A phenylalanine, one of a pair on the same strand, marks this site on a type 11 methyltransferase from Thermotogae. Around it lie a helix and a loop rich in valine and proline.

Target sequence: MLFIIVVIEVFREFDDSVFEGLSFDYSSKDARINHATVLLAWYCVLPKATKRVLELGTGSGAISIYLARKYDVEITAIDVDEELIEIAHKNARVNNVTDKVKFMQLSSAMAVEKFSAGSFDVVVSNPPHFAHEGIESPSQRRNSSRRLTIEGIKEFAQATGRLLKSRGAFFFILHPRDLTRWLSAFEMNNLGVHRLRFVFGTANKQSQLVLVKGRKNSTSEVVVEPPIILRKGRS

The starting design, a 70-residue helical minibinder: SSGLEKLRHKIIVIINDVIYYLKEHLEDLDHKLKEAEKKGDKKKAKEVRDEMKDVAEAIAGLFEIKRGLQ

In silico complex, binder last:
């Protein structure tokens, strides 16, 4: 009850200050930062003593670069899209964090084979959560590689579960339509969900999101946080 | 997945609490709207109506999410 009042009274707009003072290459449409990226960066408050962070599906690197500037951490950030990884490298150089962030062209499935199990304190991901019929036409490269399937959900959850240390934290932003599938995949990989926060916007009903926080090898003792309601013109 | 049903049930219960609170907030906003209209404060009345619409949309969204969890 009371936490809902706090959210509505405190939450007004996403102040773009999350990425303030950072520079990103927006010349490619596929490299644009959307409100899901801003929300996850804002939501991702790293536990004390975090040293090593893995980002799955880093895109142009915005979240990893932000975390590297805000925290004293080492970040590995992966994406299957070579063009986005090249943009991420450029963004890291412009923001002077190349000694703190490694960007790699790598799938989540291959990350399980490349990195030692339990080697990361935190996993962060804005996975592909778009799949719809119709005439929307994101970049063909981006669209064809970002369609999330049941197999993709399982792949990301498995990589998270395998690569997180015991009691390691994970932060995801997901589409609520897939929430049941994600909850199942997290459970199968010993990932306990602790926080859910729904996000609604007036600009587009299809932009509904859910922020997830949890820990490896923990019971899913979930709290549904007060929702975030975006207003037109803030995305 | 023995734990999944307990997790889904707990989420549904909390979503119901959130919906109930948002409905109470909507009643408070309706009261504020009537006060603004009585004073002829068109700017405040519009701001309250916009907020009521946003809250109603969030309530509808939460019902849809709850249905998908069941």
């Amino acid at each position: 009850m009371l936490f809902i009042i706090v959210v509505i009274e405190v939450f007004r707009e996403f102040d773009d200050s999350v990425f303030e003072g950072l520079s990103f290459d927006y010349s490619s449409k596929d490299a644009r930062i959307n409100h899901a990226t801003v929300l996850l960066a804002w939501y991702c408050v790293l536990p004390k003593a975090t040293k090593r962070v893995l980002e799955l599906g880093t895109g142009s690197g915005a979240i990893s670069i932000y975390l590297a500037r805000k925290y004293d951490v080492e970040i590995t950030a992966i994406d299957v899209d070579e063009e986005l990884i090249e943009i991420a490298h450029k963004n890291a150089r412009v923001n002077n964090v190349t000694d703190k962030v490694k960007f790699m062209q790598l799938s989540s499935a291959m990350a399980v084979e490349k990195f030692s199990a339990g080697s990361f304190d935190v996993v962060v991901s804005n996975p592909p959560h778009f799949a719809h019929e119709g005439i929307e036409s994101p970049s063909q490269r981006r669209n064809s590689s970002r369609r999330l399937t049941i197999e993709g959900i399982k792949e990301f959850a498995q990589a998270t579960g395998r690569l997180l240390k015991s009691r390691g934290a994970f932060f995801f932003i997901l589409h609520p339509r897939d929430l049941t599938r994600w909850l199942s995949a997290f459970e199968m990989n010993n990932l306990g969900v602790h926080r859910l926060r729904f996000v609604f916007g007036t600009a587009n009903k299809q932009s509904q999101l859910v922020l997830v926080k949890g820990r490896k090898n923990s019971t899913s003792e979930v709290v549904v946080e007060p929702p975030i309601i975006l207003r037109k013109g803030r995305s | 997945s023995s734990g999944l049903e307990k997790l889904r049930h707990k989420i549904i219960v909390i979503i119901n609490d959130v919906i109930y609170y948002l409905k109470e907030h909507l009643e408070d906003l309706d009261h504020k709207l009537k006060e603004a209209e009585k004073k002829g404060d068109k700017k405040k009345a519009k701001e309250v109506r916009d907020e009521m619409k946003d809250v109603a949309e969030a309530i509808a969204g939460l019902f849809e999410i709850k249905r998908g969890l069941q």

All structures here are computed, and each gain or loss in binding is a prediction rather than a measurement. Every variant is made from, and compared with, the best design so far.

What follows from changing I to V at position 11 and E to D at position 24? In the binder's first helix, I11 rests against target L183 and L196, while E24 has no lasting contact.

Prediction: The pair is expected to hurt, and no reliable pose emerges. Valine may reach the leucines less well, and aspartate is less suited to a helix, but the two effects cannot be separated.

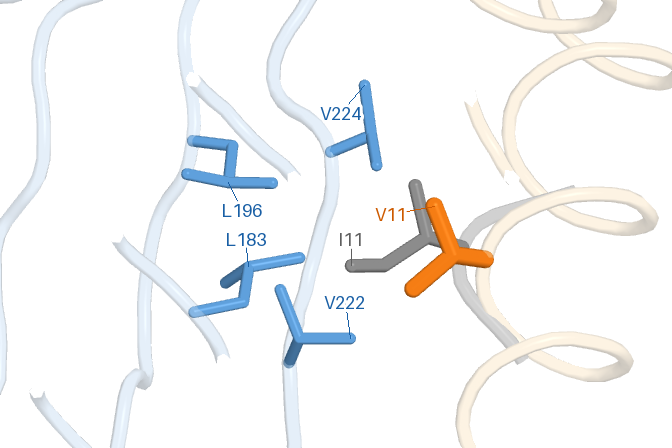
I to V at position 11, overlaid on the earlier pose, with the old side chain gray, the new one orange, and target L183, L196, V222 and V224 blue. Dashes in these pictures mark polar contacts in a single prediction; the text follows the consensus of the predictions, so the two can differ.

What about I to W at position 11 with G to F at position 61? Binder I11 meets those same leucines, and G61, in the second helix, grazes target F200 and Q208.

Prediction: This is a poorer predicted binder, with an uncertain placement. Either large ring could crowd the interface.

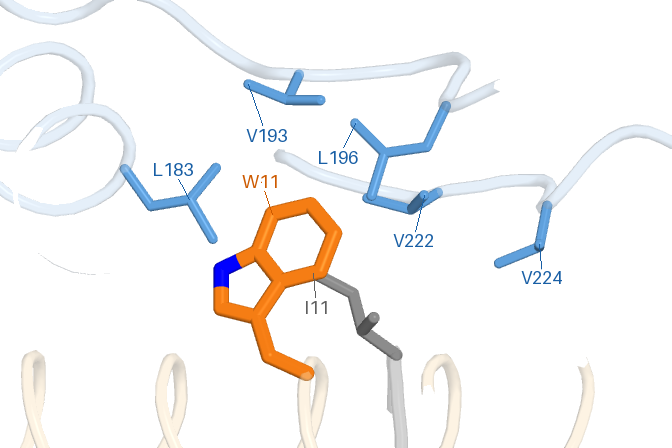
I to W at position 11, with target L183, L196, V222 and V224.

How does K to F at position 10 fare? K10, in the binder's first helix, just brushes target V222.

Prediction: The edit is expected to hurt. No dependable pose shows why, but a nearby valine seems insufficient reason to replace a flexible, charged side chain with a ring.

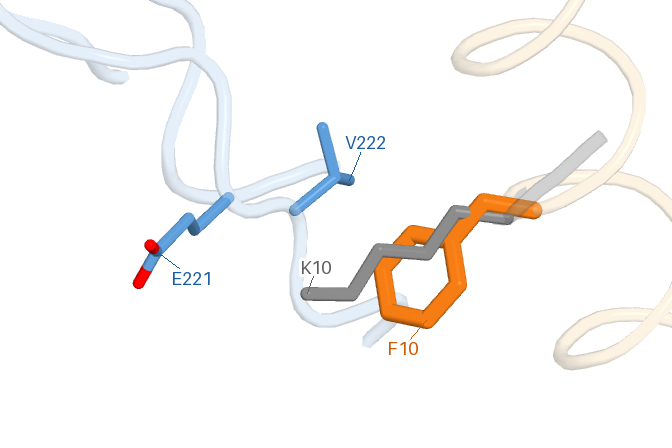
K to F at position 10, beside target E221 and V222.

What happens with L to R at position 22? This first-helix leucine lies against target P227.

Prediction: The variant is a poorer predicted binder and cannot be placed with confidence. Arginine's charge probably suits the nonpolar proline ring less well than leucine does.

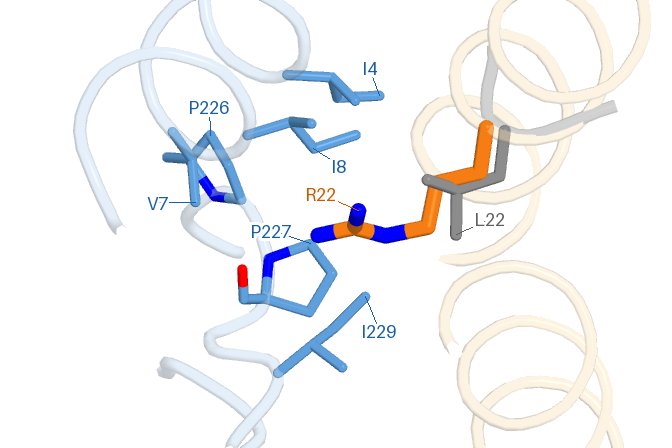
L to R at position 22, overlaid on the earlier pose near target P226, P227 and I229.

What does V to A at position 18 do? From the binder's first helix, V18 lightly touches target V224 and P227.

Prediction: It is expected to hurt, and the pose is unresolved. Shortening the side chain may remove what little hold this position has on the target loop.

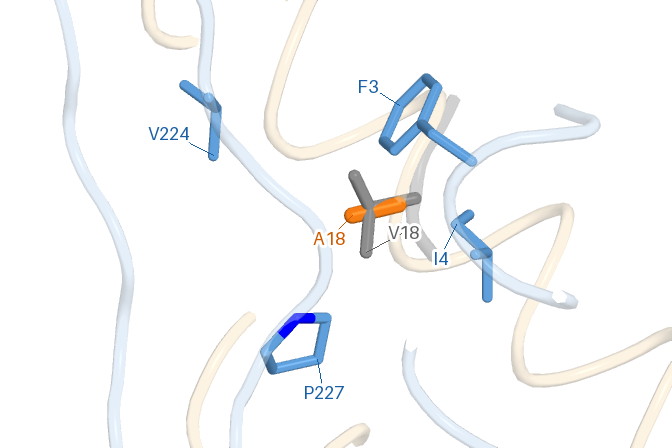
V to A at position 18, overlaid on the earlier pose near target V224 and P227.

How about A to L at position 58? A58, in the binder's second helix, sits against target F200 and I229.

Prediction: Leucine makes a poorer predicted binder, with no trustworthy pose. The helix probably passes too close to the target here to admit the extra bulk.

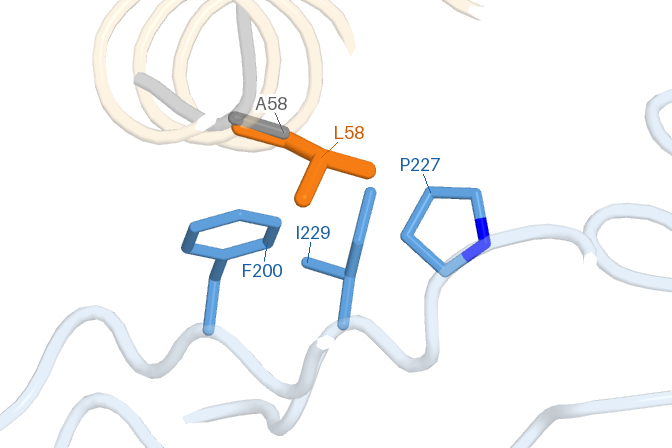
A to L at position 58, overlaid on the earlier pose near target F200, P227 and I229.

What comes of I to K at position 15 with Y to M at position 21? On the binder's first helix, I15 contacts target F198, and Y21 contacts target I5.

Prediction: Together they are expected to hurt, leaving the placement unclear. A charged lysine against phenylalanine is a plausible cause, though neither edit is tested alone.

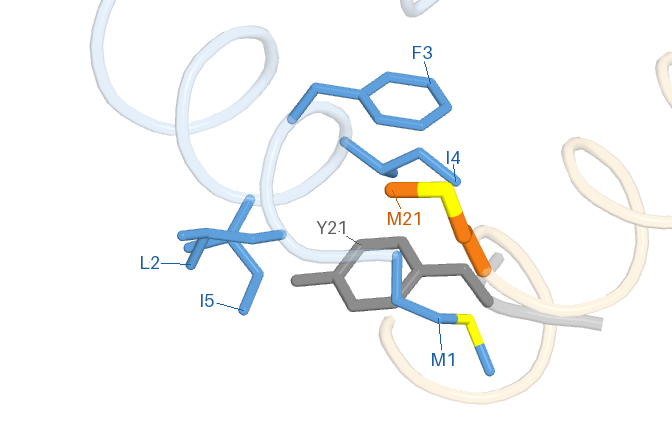
Y to M at position 21, overlaid on the earlier pose near target F3, I4 and I5.

What is the effect of I to V at position 65? This second-helix isoleucine nestles against target P176, F198 and F200.

Prediction: Binding is expected to stay about the same, and the start remains the best design so far. Valine loses target F200 but keeps P176 and F198, which apparently suffices.

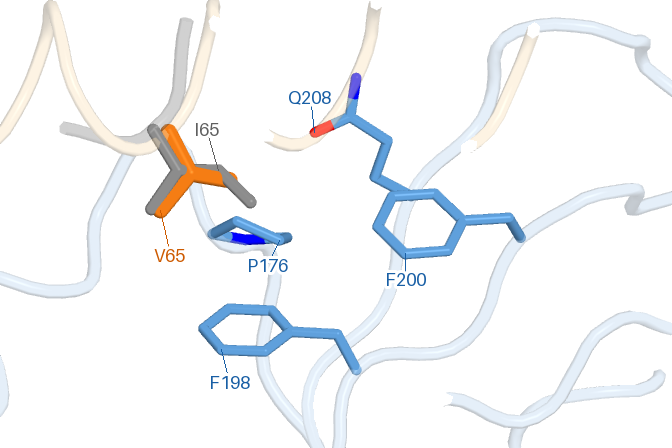
I to V at position 65, with target P176, F198 and F200.

And L to S at position 62? L62, in the binder's second helix, leans on target F198 and F200.

Prediction: The result is a poorer predicted binder without a reliable pose. Small, polar serine probably cannot cover the aromatic pair as leucine does.

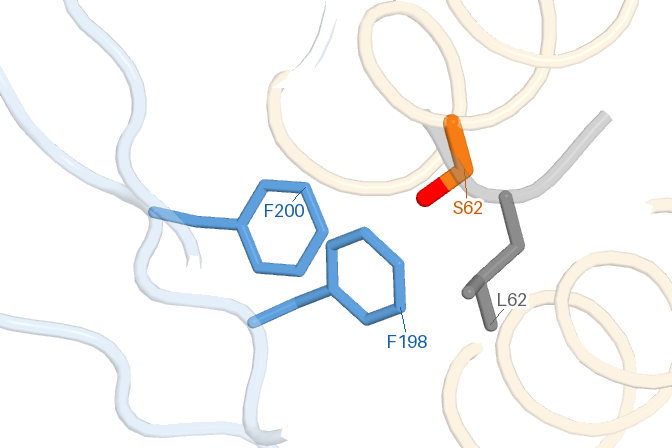
L to S at position 62, facing target F198 and F200.

How does V to H at position 18 turn out? Binder V18 makes only glancing contact with target V224 and P227.

Prediction: This edit is expected to help greatly and is carried forward. H18 hydrogen-bonds to the backbone of target V224 and E225 and lies against P226 and P227. A ring with polar nitrogens seems well matched to a loop offering both accessible backbone and proline surfaces. The pose also shifts. Binder K10 gains a hydrogen bond to the backbone of target V222, binder I11 trades target L183 for V224, and binder D54 leaves target I229.

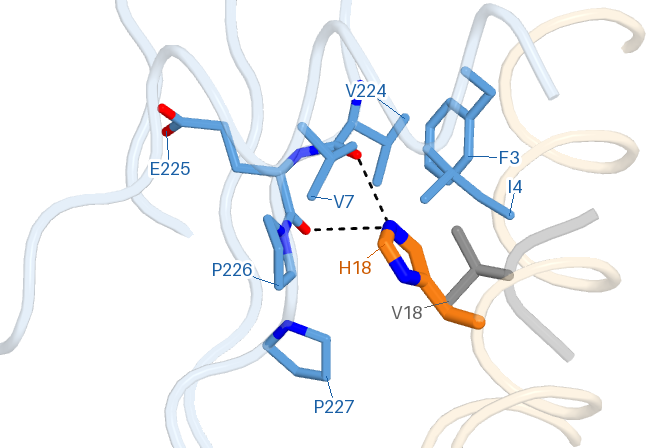
V to H at position 18, with target V224, E225, P226 and P227.

What does Y to E at position 21 bring? In the best design so far, binder Y21 has no persistent target contact.

Prediction: The variant is a far better predicted binder, and the edit stays. E21 has no steady partner either, although binder S1 gains a hydrogen bond to target E187. Glutamate may suit a solvent-facing helix position, but the local contacts do not explain so large a gain.

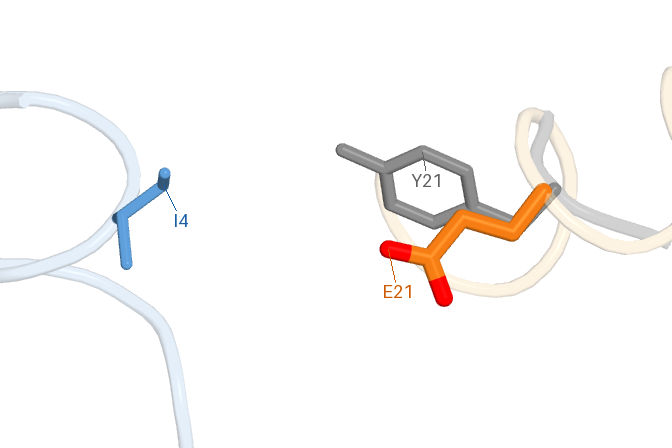
Y to E at position 21, with target I4.

What of R to K at position 8 with E to N at position 57? R8, in the binder's first helix, skims target T180 and L183, while E57, in the second, has no regular contact.

Prediction: The pair is expected to help, and both edits are kept. K8 touches the same residues as lightly as before, whereas N57 hydrogen-bonds to the backbone of target G201 and meets A203 and Q206. Binder E51 reaches target R231, and binder D54 hydrogen-bonds to the backbone of target A203, while binder K10 loses its backbone bond. Asparagine's amide can donate a hydrogen bond where glutamate cannot, which may matter, but neither edit can be credited alone.

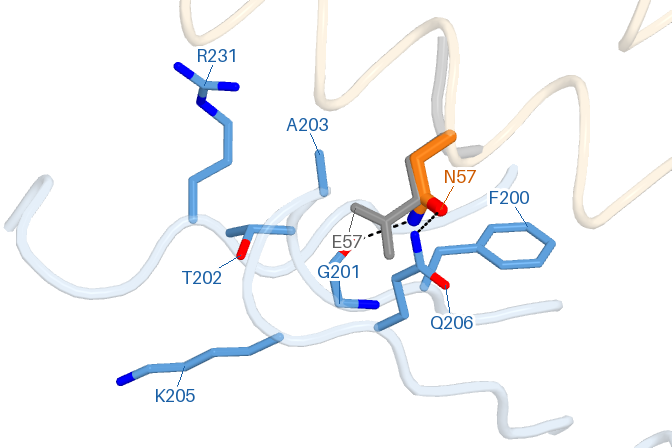
E to N at position 57, with target G201, A203 and Q206.

Where does I to S at position 65 lead? Binder I65 still contacts target P176, F198 and F200.

Prediction: Serine is expected to hurt. Of those contacts, only F198 survives. Since valine is tolerated in the starting design, this position seems to need some nonpolar bulk more than isoleucine's exact shape.

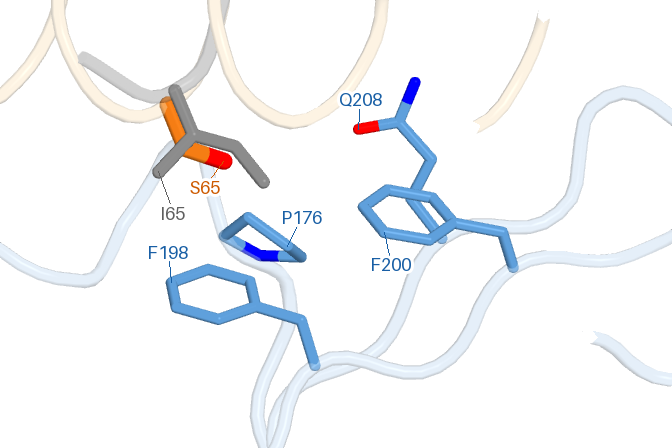
I to S at position 65, with target P176, F198 and F200.

What results from H to K at position 18? Binder H18 lies along target V224 through P227, hydrogen-bonding to the backbone of V224 and E225.

Prediction: Lysine gives a poorer predicted binder. K18 touches only target V224 and loses the hydrogen bonds, while binder I11 parts from V224. A flexible, charged chain apparently cannot reproduce the ring's fit.

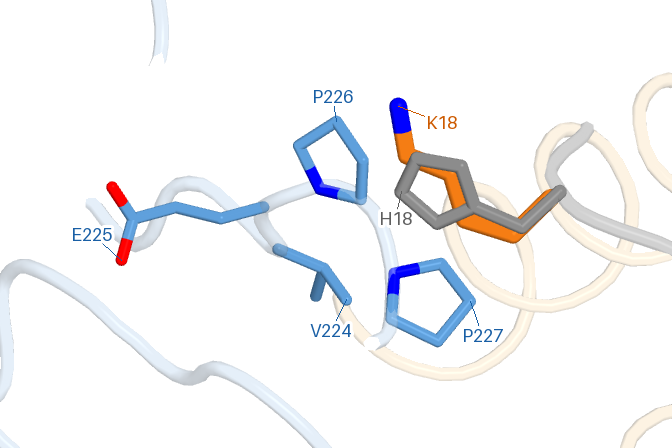
H to K at position 18, beside target V224 through P227.

How does L to Y at position 69 compare? Near the end of the binder's second helix, L69 rests on target L179.

Prediction: It is expected to hurt badly. Y69 only grazes target L179, T180 and L183. Binder E51 gains a salt bridge to target R231, but binder S1, I11 and H18 lose, respectively, the bond to target E187 and the packing against V222 and V224. The larger ring may fit poorly and disturb distant parts of the interface.

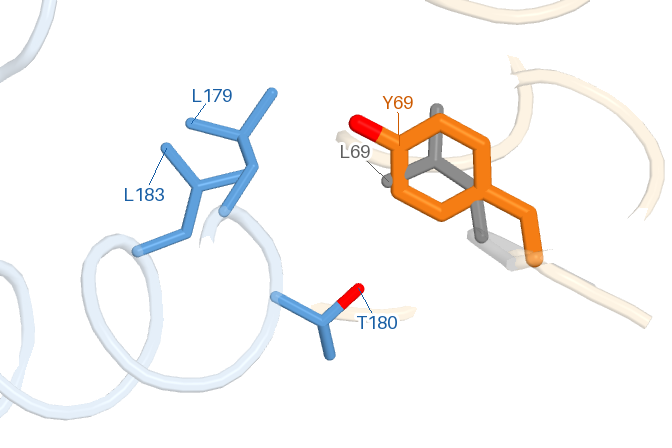
L to Y at position 69, with target L179, T180 and L183.

The best design overall carries R to K at position 8, V to H at position 18, Y to E at position 21 and E to N at position 57. It is a far better predicted binder than the start, with a confidently modelled interface.

Its sequence: SSGLEKLKHKIIVIINDHIYELKEHLEDLDHKLKEAEKKGDKKKAKEVRDEMKDVANAIAGLFEIKRGLQ

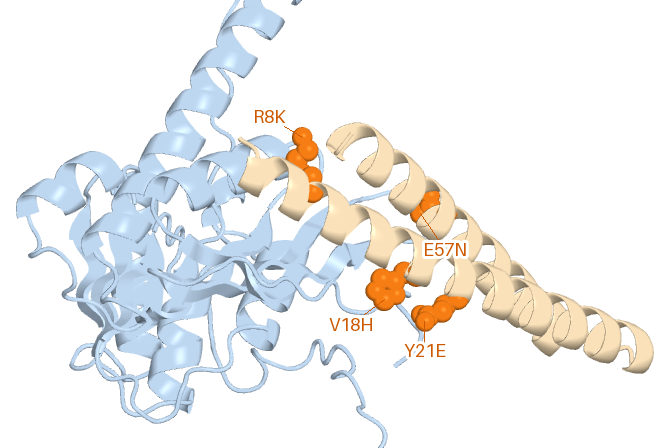
The whole final complex, with the target pale blue, the binder pale orange and side chains that differ from the start as orange spheres.

Against this target, the predictions favor a nonpolar core: binder I11 against target L196, V222 and V224, binder I15, L62 and I65 over the target's F198 and F200 patch, and binder L69 on target L179. Binder position 58 does better small, while position 65 tolerates valine.

Around that core, they favor side chains that hydrogen-bond to target loop backbone, above all histidine at binder position 18. Asparagine at 57 fits that pattern, though it is tested only alongside lysine at 8, and glutamate is preferred to tyrosine at 21 for unclear reasons. The predictions argue against serine at 62 or 65, alanine or lysine at 18, and, in the starting pose, phenylalanine at 10, arginine at 22 and leucine at 58. Tyrosine at 69 is the most strongly disfavored.